# Minibinder variants against a RelE/ParE family toxin

The target is a type II toxin-antitoxin system RelE/ParE family toxin from Pseudomonadota.

Target sequence: MTYRLTFSDRARTQWNKLDAVVRGQFQKVLARRIEEPHVPAARLPGRWPGPRYKIKLKSPGFRLVYEVRDEQVLIIVVAVGHRDSVYDEI

Starting binder sequence: NIFNKIDPNPFVTLLNIATITKAVRANPKKYKLFKKALKKYGVTEKQVDKLVKEFLKILKSKIGGDAKYAKLQKKNPDLVKKLYKVFSEVFSQ

The two are predicted to dock like this:
Amino acid sequence: MTYRLTFSDRARTQWNKLDAVVRGQFQKVLARRIEEPHVPAARLPGRWPGPRYKIKLKSPGFRLVYEVRDEQVLIIVVAVGHRDSVYDEI
Amino acid sequence: NIFNKIDPNPFVTLLNIATITKAVRANPKKYKLFKKALKKYGVTEKQVDKLVKEFLKILKSKIGGDAKYAKLQKKNPDLVKKLYKVFSEVFSQ
Repeated sequence: MTYRLTFSDRARTQWNKLDAVVRGQFQKVLARRIEEPHVPAARLPGRWPGPRYKIKLKSPGFRLVYEVRDEQVLIIVVAVGHRDSVYDEI
Repeated sequence: NIFNKIDPNPFVTLLNIATITKAVRANPKKYKLFKKALKKYGVTEKQVDKLVKEFLKILKSKIGGDAKYAKLQKKNPDLVKKLYKVFSEVFSQ
């Protein structure tokens, strides 16, 4: 199963505000995660149209949250930012 | 279908091309459709391979490459557009 990647409008804005080094780190992790996007250890609690997972970067306290829509074969990045605020309003 | 619009983010656009080409090639029925659609739009598999190879070089580099992804897409504007049309046909019902 091969998923297409996209961003919500809000996540796209957040993504564009990231430092270039942080953005590059997420790009590498996303490219690997998209191949097997269901990661039980990274799953976030809550009820959404599809399961949500986090990506943690090693050093800078940044997180990315994506939602998997299996019926649409789609991964939607719903938030990206610092851990202190990334989970707000998602 | 999800390929009707190219994503405004060049990284996303190119990642989707690389990932979906890999998956299509692994499915015999979809690969047959892919080859037919490539021929229809005048795209060779060598052109696809070169684009994917250049994308993976940027991805594997130690320096993140938003400008490099944008430059790669701008160097290949017709190829990228044609590939999204190819994928739209392969995945349309």

All structures and outcomes here are computed predictions about the interface, not measurements.

## Contacts along the target's helices

What does L59N do in the binder's third helix, where Leu59 rests against target Gln27, Lys28 and Ala31?

Prediction: Essentially no change, so the parent sequence stays. Asn59 hydrogen-bonds to the backbone of target Gln27, and binder Phe11 picks up target Leu30. These contacts may offset the lost leucine packing.

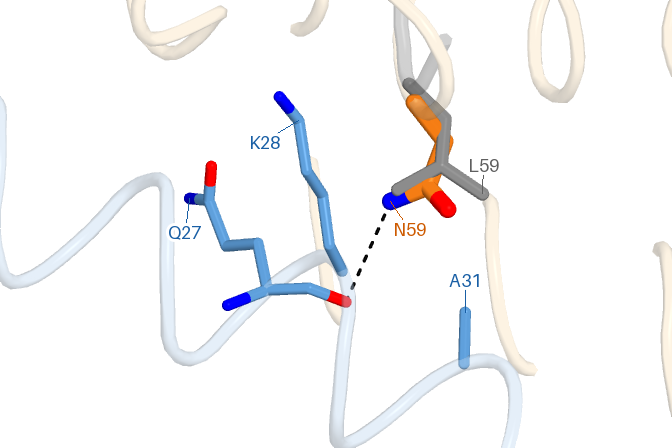
L59N is shown with the old side chain in gray, the new one in orange, and target Gln27, Lys28 and Ala31 in blue. In every panel, a dashed line is a polar contact in that particular model; the text goes by what most predictions agree on, which may be fewer bonds.

Thr19, in the binder's first helix, touches target Thr2. How does T19F fare?

Prediction: The variant is level with the parent sequence and is not kept. Phe19 reaches target Ala31, Ile34 and Glu35 as well as Thr2. Binder Leu15 gains target Leu5, while binder Ala23 loses target Thr2. Covering more surface is apparently not enough here.

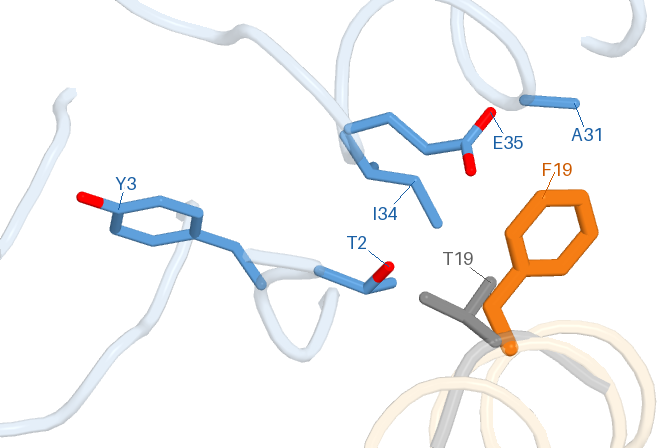
T19F is shown with target Thr2, Tyr3, Ala31, Ile34 and Glu35.

In the binder's fourth helix, Asp66 lies against target Arg23, forms a salt bridge with it and hydrogen-bonds to target Gln27. What follows from D66L?

Prediction: A large loss, and Asp66 stays. Leucine still touches target Arg23 but can make neither polar interaction, which suggests that the carboxylate is what counts.

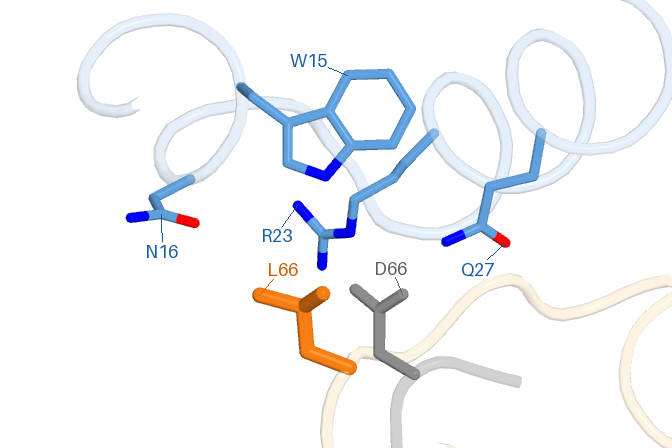
D66L is shown with target Trp15, Asn16, Arg23 and Gln27.

What if L59E puts a charge where binder Leu59 meets target Gln27, Lys28 and Ala31?

Prediction: The loss is large, and leucine is retained. Glu59 trades that packing for a salt bridge with target Arg23. Binder Asn16 also loses its packing against target Arg4, and binder Ala23 against target Thr2. Since neutral asparagine is tolerated, the likely problem is accommodating a longer, charged side chain.

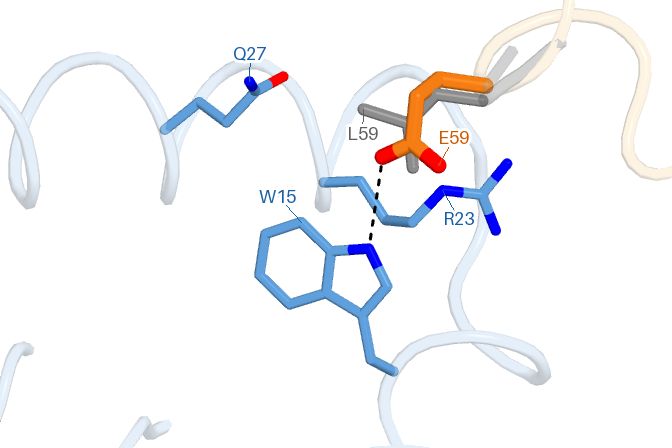
L59E is shown with target Trp15, Arg23 and Gln27, the old binder overlaid on the new pose.

## The binder's loops

Binder Gly64 sits in a loop that only grazes target Gly24. What is the effect of G64H?

Prediction: Little difference, and the parent sequence stands. His64 settles against target Ala20 and Val21, a patch that seems to offer histidine no net benefit.

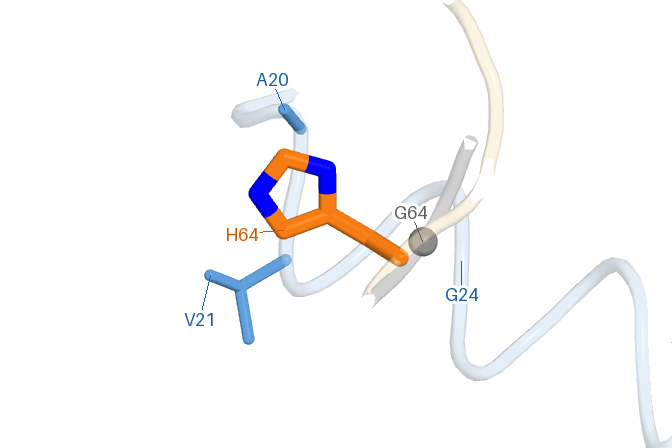
G64H is shown with target Ala20, Val21 and Gly24.

How does P8N affect the binder's opening loop, where Pro8 leans on target Arg12?

Prediction: It brings a loss and is dropped. Asn8 hardly reaches the arginine. Proline's ring probably supplies a packing surface, and its rigidity may steady the neighboring binder Asp7.

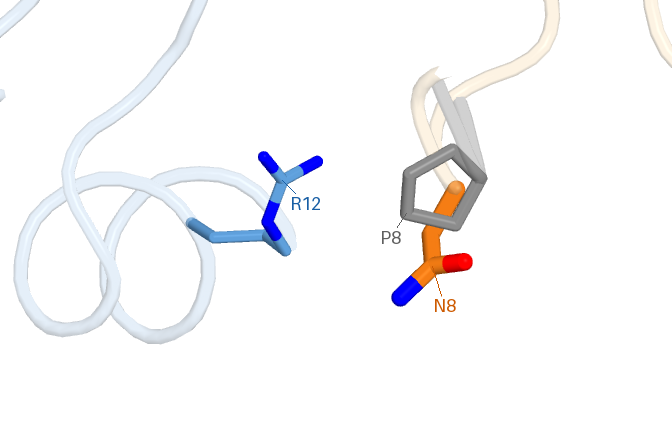
P8N is shown beside target Arg12.

## Around the target's first strand

Ile20, in the binder's first helix, makes only glancing contact with target Thr2 and Arg4. What comes of I20G?

Prediction: A gain, and this variant becomes the parent sequence. Gly20 merely brushes target Arg4, but binder Ile2, Leu15 and Phe91 gain contacts with target Leu74, Leu5 and Arg4, respectively. Binder Ala23 loses target Thr2. Removing the bulky side chain may let the surrounding surfaces fit more closely.

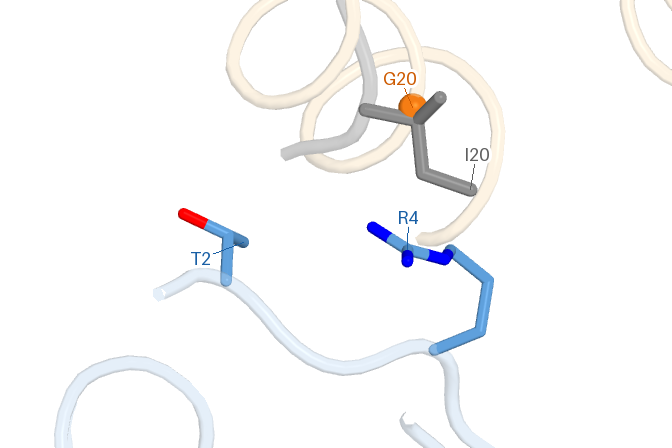
I20G is shown with target Thr2 and Arg4.

With binder Gly20 just within reach of target Arg4, what does G20D do?

Prediction: The result is a loss, so Gly20 remains. Asp20 does form a salt bridge with target Arg4. That pairing may not repay the cost of adding bulk and stripping water from the charges.

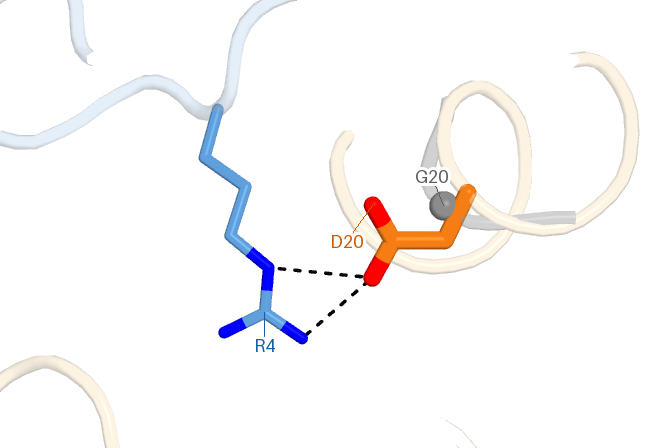
G20D is shown beside target Arg4.

Asp7, in the binder's opening loop, forms a salt bridge with target Arg12. What happens with D7E?

Prediction: This variant suffers a large loss and is set aside. Glu7 keeps the salt bridge and adds a hydrogen bond to target Thr6, so the contacts do not explain the result. Possibly the longer side chain strains the loop.

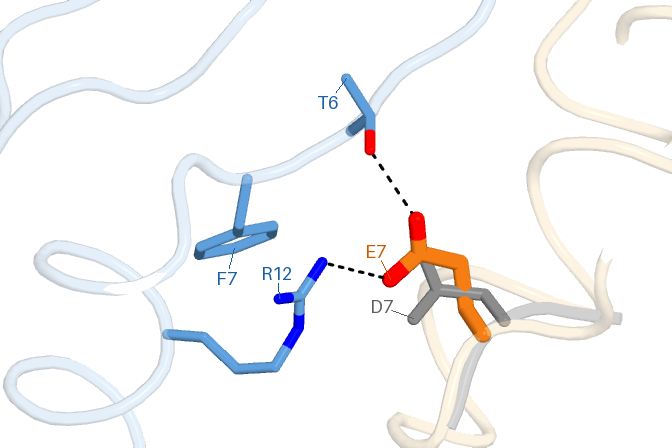
D7E is shown with target Thr6, Phe7 and Arg12.

In the current parent sequence, binder Thr19 touches target Thr2 and Ile34. Where does T19A lead?

Prediction: To a gain, and the change joins I20G in the parent sequence. Ala19 lies against target Arg4 instead. Alanine is small and suits a helix better than branched threonine, so it may help the first helix sit against the strand.

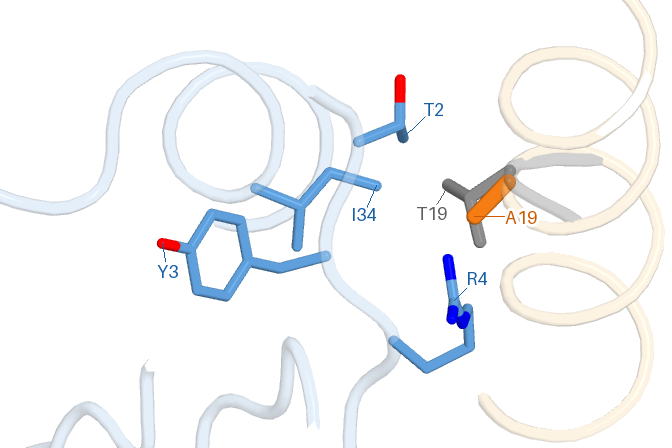
T19A is shown with target Thr2, Tyr3, Arg4 and Ile34.

## The binder's first helix and the outlying positions

Gln73, in the binder's fourth helix, has no lasting contact with the target. Does Q73V matter?

Prediction: Not appreciably, and Gln73 stays. Valine makes no steady contact either, which probably explains the indifference.

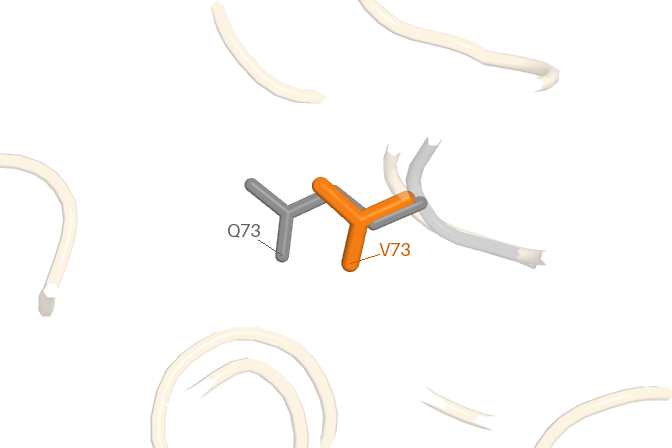
Q73V is shown with no target residue near enough to draw.

Binder Ala19 rests on target Arg4. How does A19L compare?

Prediction: It gives a loss, leaving alanine in place. Leu19 touches target Thr2 and Ile34, and binder Ala23 regains target Thr2. However, binder Leu15 loses target Ala31 and Ile34, and binder Lys22 no longer lies against target Glu35. As with phenylalanine, which only matched threonine, a larger side chain seems to win contacts at its neighbors' expense.

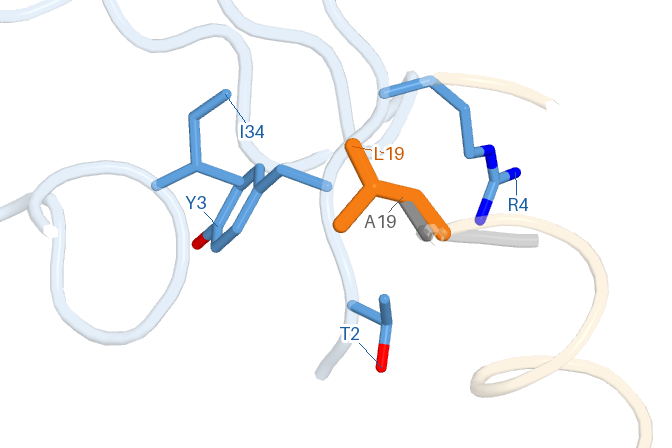
A19L is shown with target Thr2, Tyr3, Arg4 and Ile34.

Phe11, in the binder's first helix, sits against target Gln27. What does F11M bring?

Prediction: A large loss, so Phe11 is retained. Met11 still touches target Gln27, and binder Ala19 gains target Thr2. Yet binder Val12, Leu15 and Asn16 lose their packing against target Leu5, Ala31 and Arg4, respectively. The rigid ring may seat the helix in a way flexible methionine cannot.

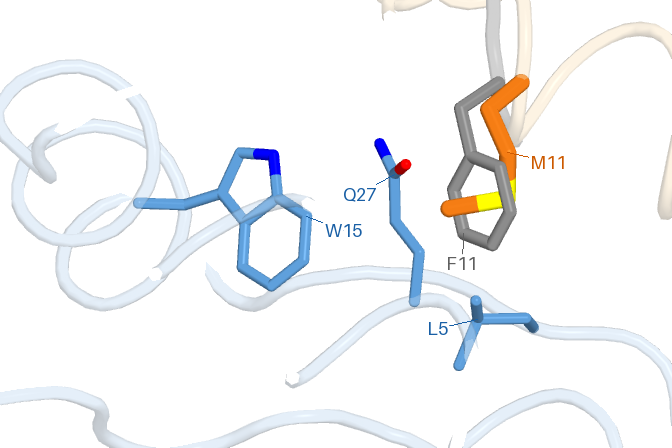
F11M is shown with target Leu5, Trp15 and Gln27.

What about V90I in the binder's fifth helix, where Val90 has no consistent target contact?

Prediction: The outcome is neutral, and the parent sequence is unchanged. Ile90 also lacks a steady partner, so its extra carbon likely adds nothing to the interface.

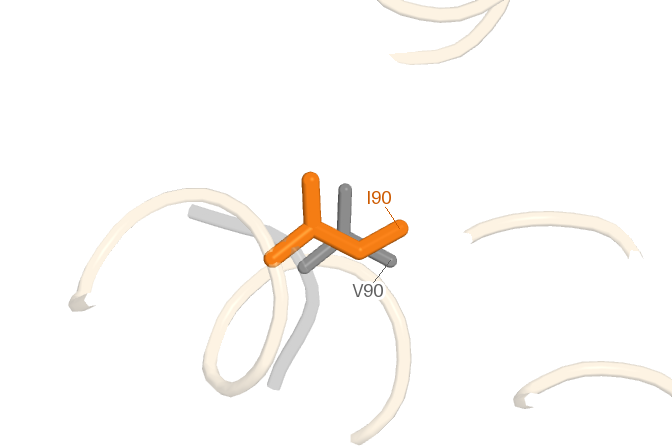
V90I is shown with no target residue close enough to appear.

Lys22, in the binder's first helix, lies along target Glu35 and forms a salt bridge with it. How does K22G turn out?

Prediction: As a loss, and lysine stays. Gly22 gives up both interactions and only skims target Thr2. The missing charge pair is the likely cause, though glycine may also loosen the helix.

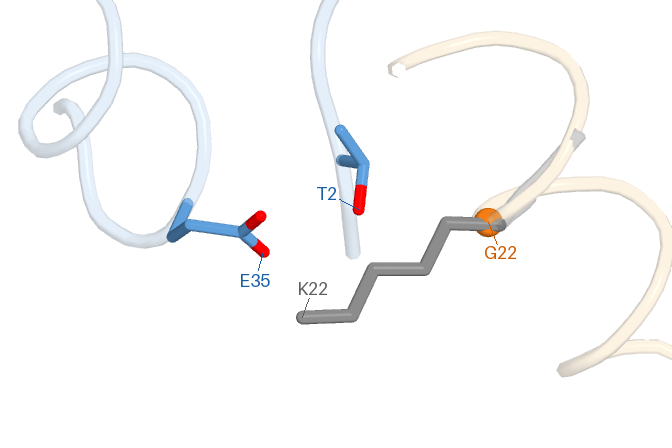
K22G is shown with target Thr2 and Glu35.

Binder Asn16, in the same helix, touches target Arg4 and hydrogen-bonds to the backbone of target Leu5. What results from N16E?

Prediction: A large loss, and the change is not kept. Glu16 retains both contacts and adds a salt bridge with target Arg4, but the binder shifts. The backbone of binder Lys5 now hydrogen-bonds to target Arg4, binder Asp7 bonds to target Thr6, and binder Phe11 reaches target Leu30. Meanwhile, the contacts that binder Ile2, Leu15 and Phe91 gained with I20G disappear. The new charge pair probably comes at the cost of the overall fit.

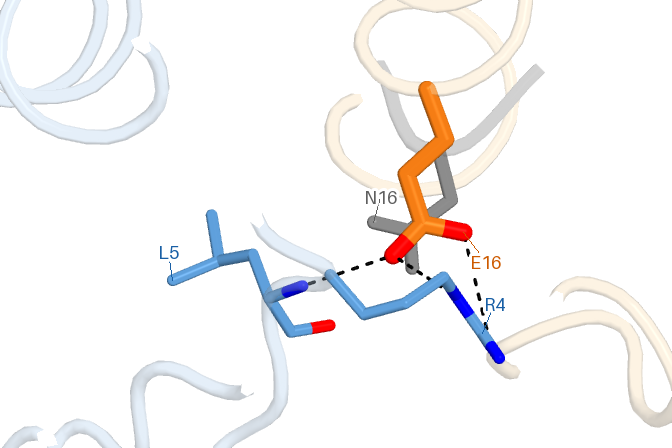
N16E is shown with target Arg4 and Leu5.

## The whole interface

The best variant carries I20G and T19A, for a large predicted gain over the start.

Final binder sequence: NIFNKIDPNPFVTLLNIAAGTKAVRANPKKYKLFKKALKKYGVTEKQVDKLVKEFLKILKSKIGGDAKYAKLQKKNPDLVKKLYKVFSEVFSQ

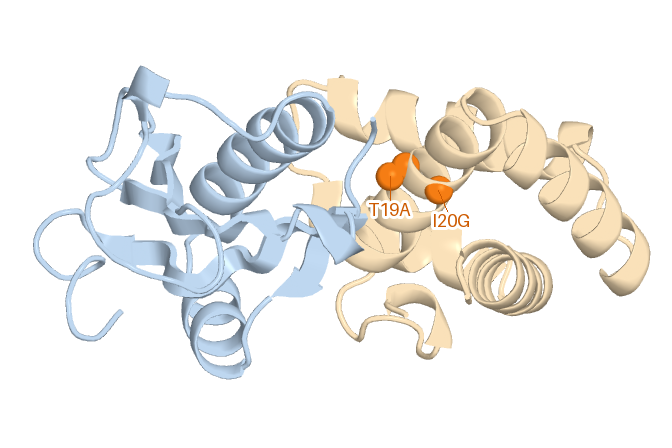
The final complex is shown with the target in pale blue, the binder in pale orange and the changes T19A and I20G as orange spheres.

What does this target want from a binder?

The predictions favor a first helix fitted closely against the target's first strand and adjoining helix. On the binder, that means aromatic Phe11 against target Gln27, nonpolar Val12 and Leu15 around target Leu5, and neutral Asn16 bonding to that residue's backbone. Small residues are preferred at binder positions 19 and 20.

Around this core, they favor salt bridges from binder Asp7, Lys22 and Asp66 to target Arg12, Glu35 and Arg23, respectively, with proline at binder position 8 and leucine or asparagine at 59.

They argue against removing the charge at binder positions 22 or 66, lengthening Asp7, or trading the Phe11 ring for methionine. They also disfavor the acidic residues tried at binder positions 16, 20 and 59, each of which makes a new salt bridge yet gives a predicted loss.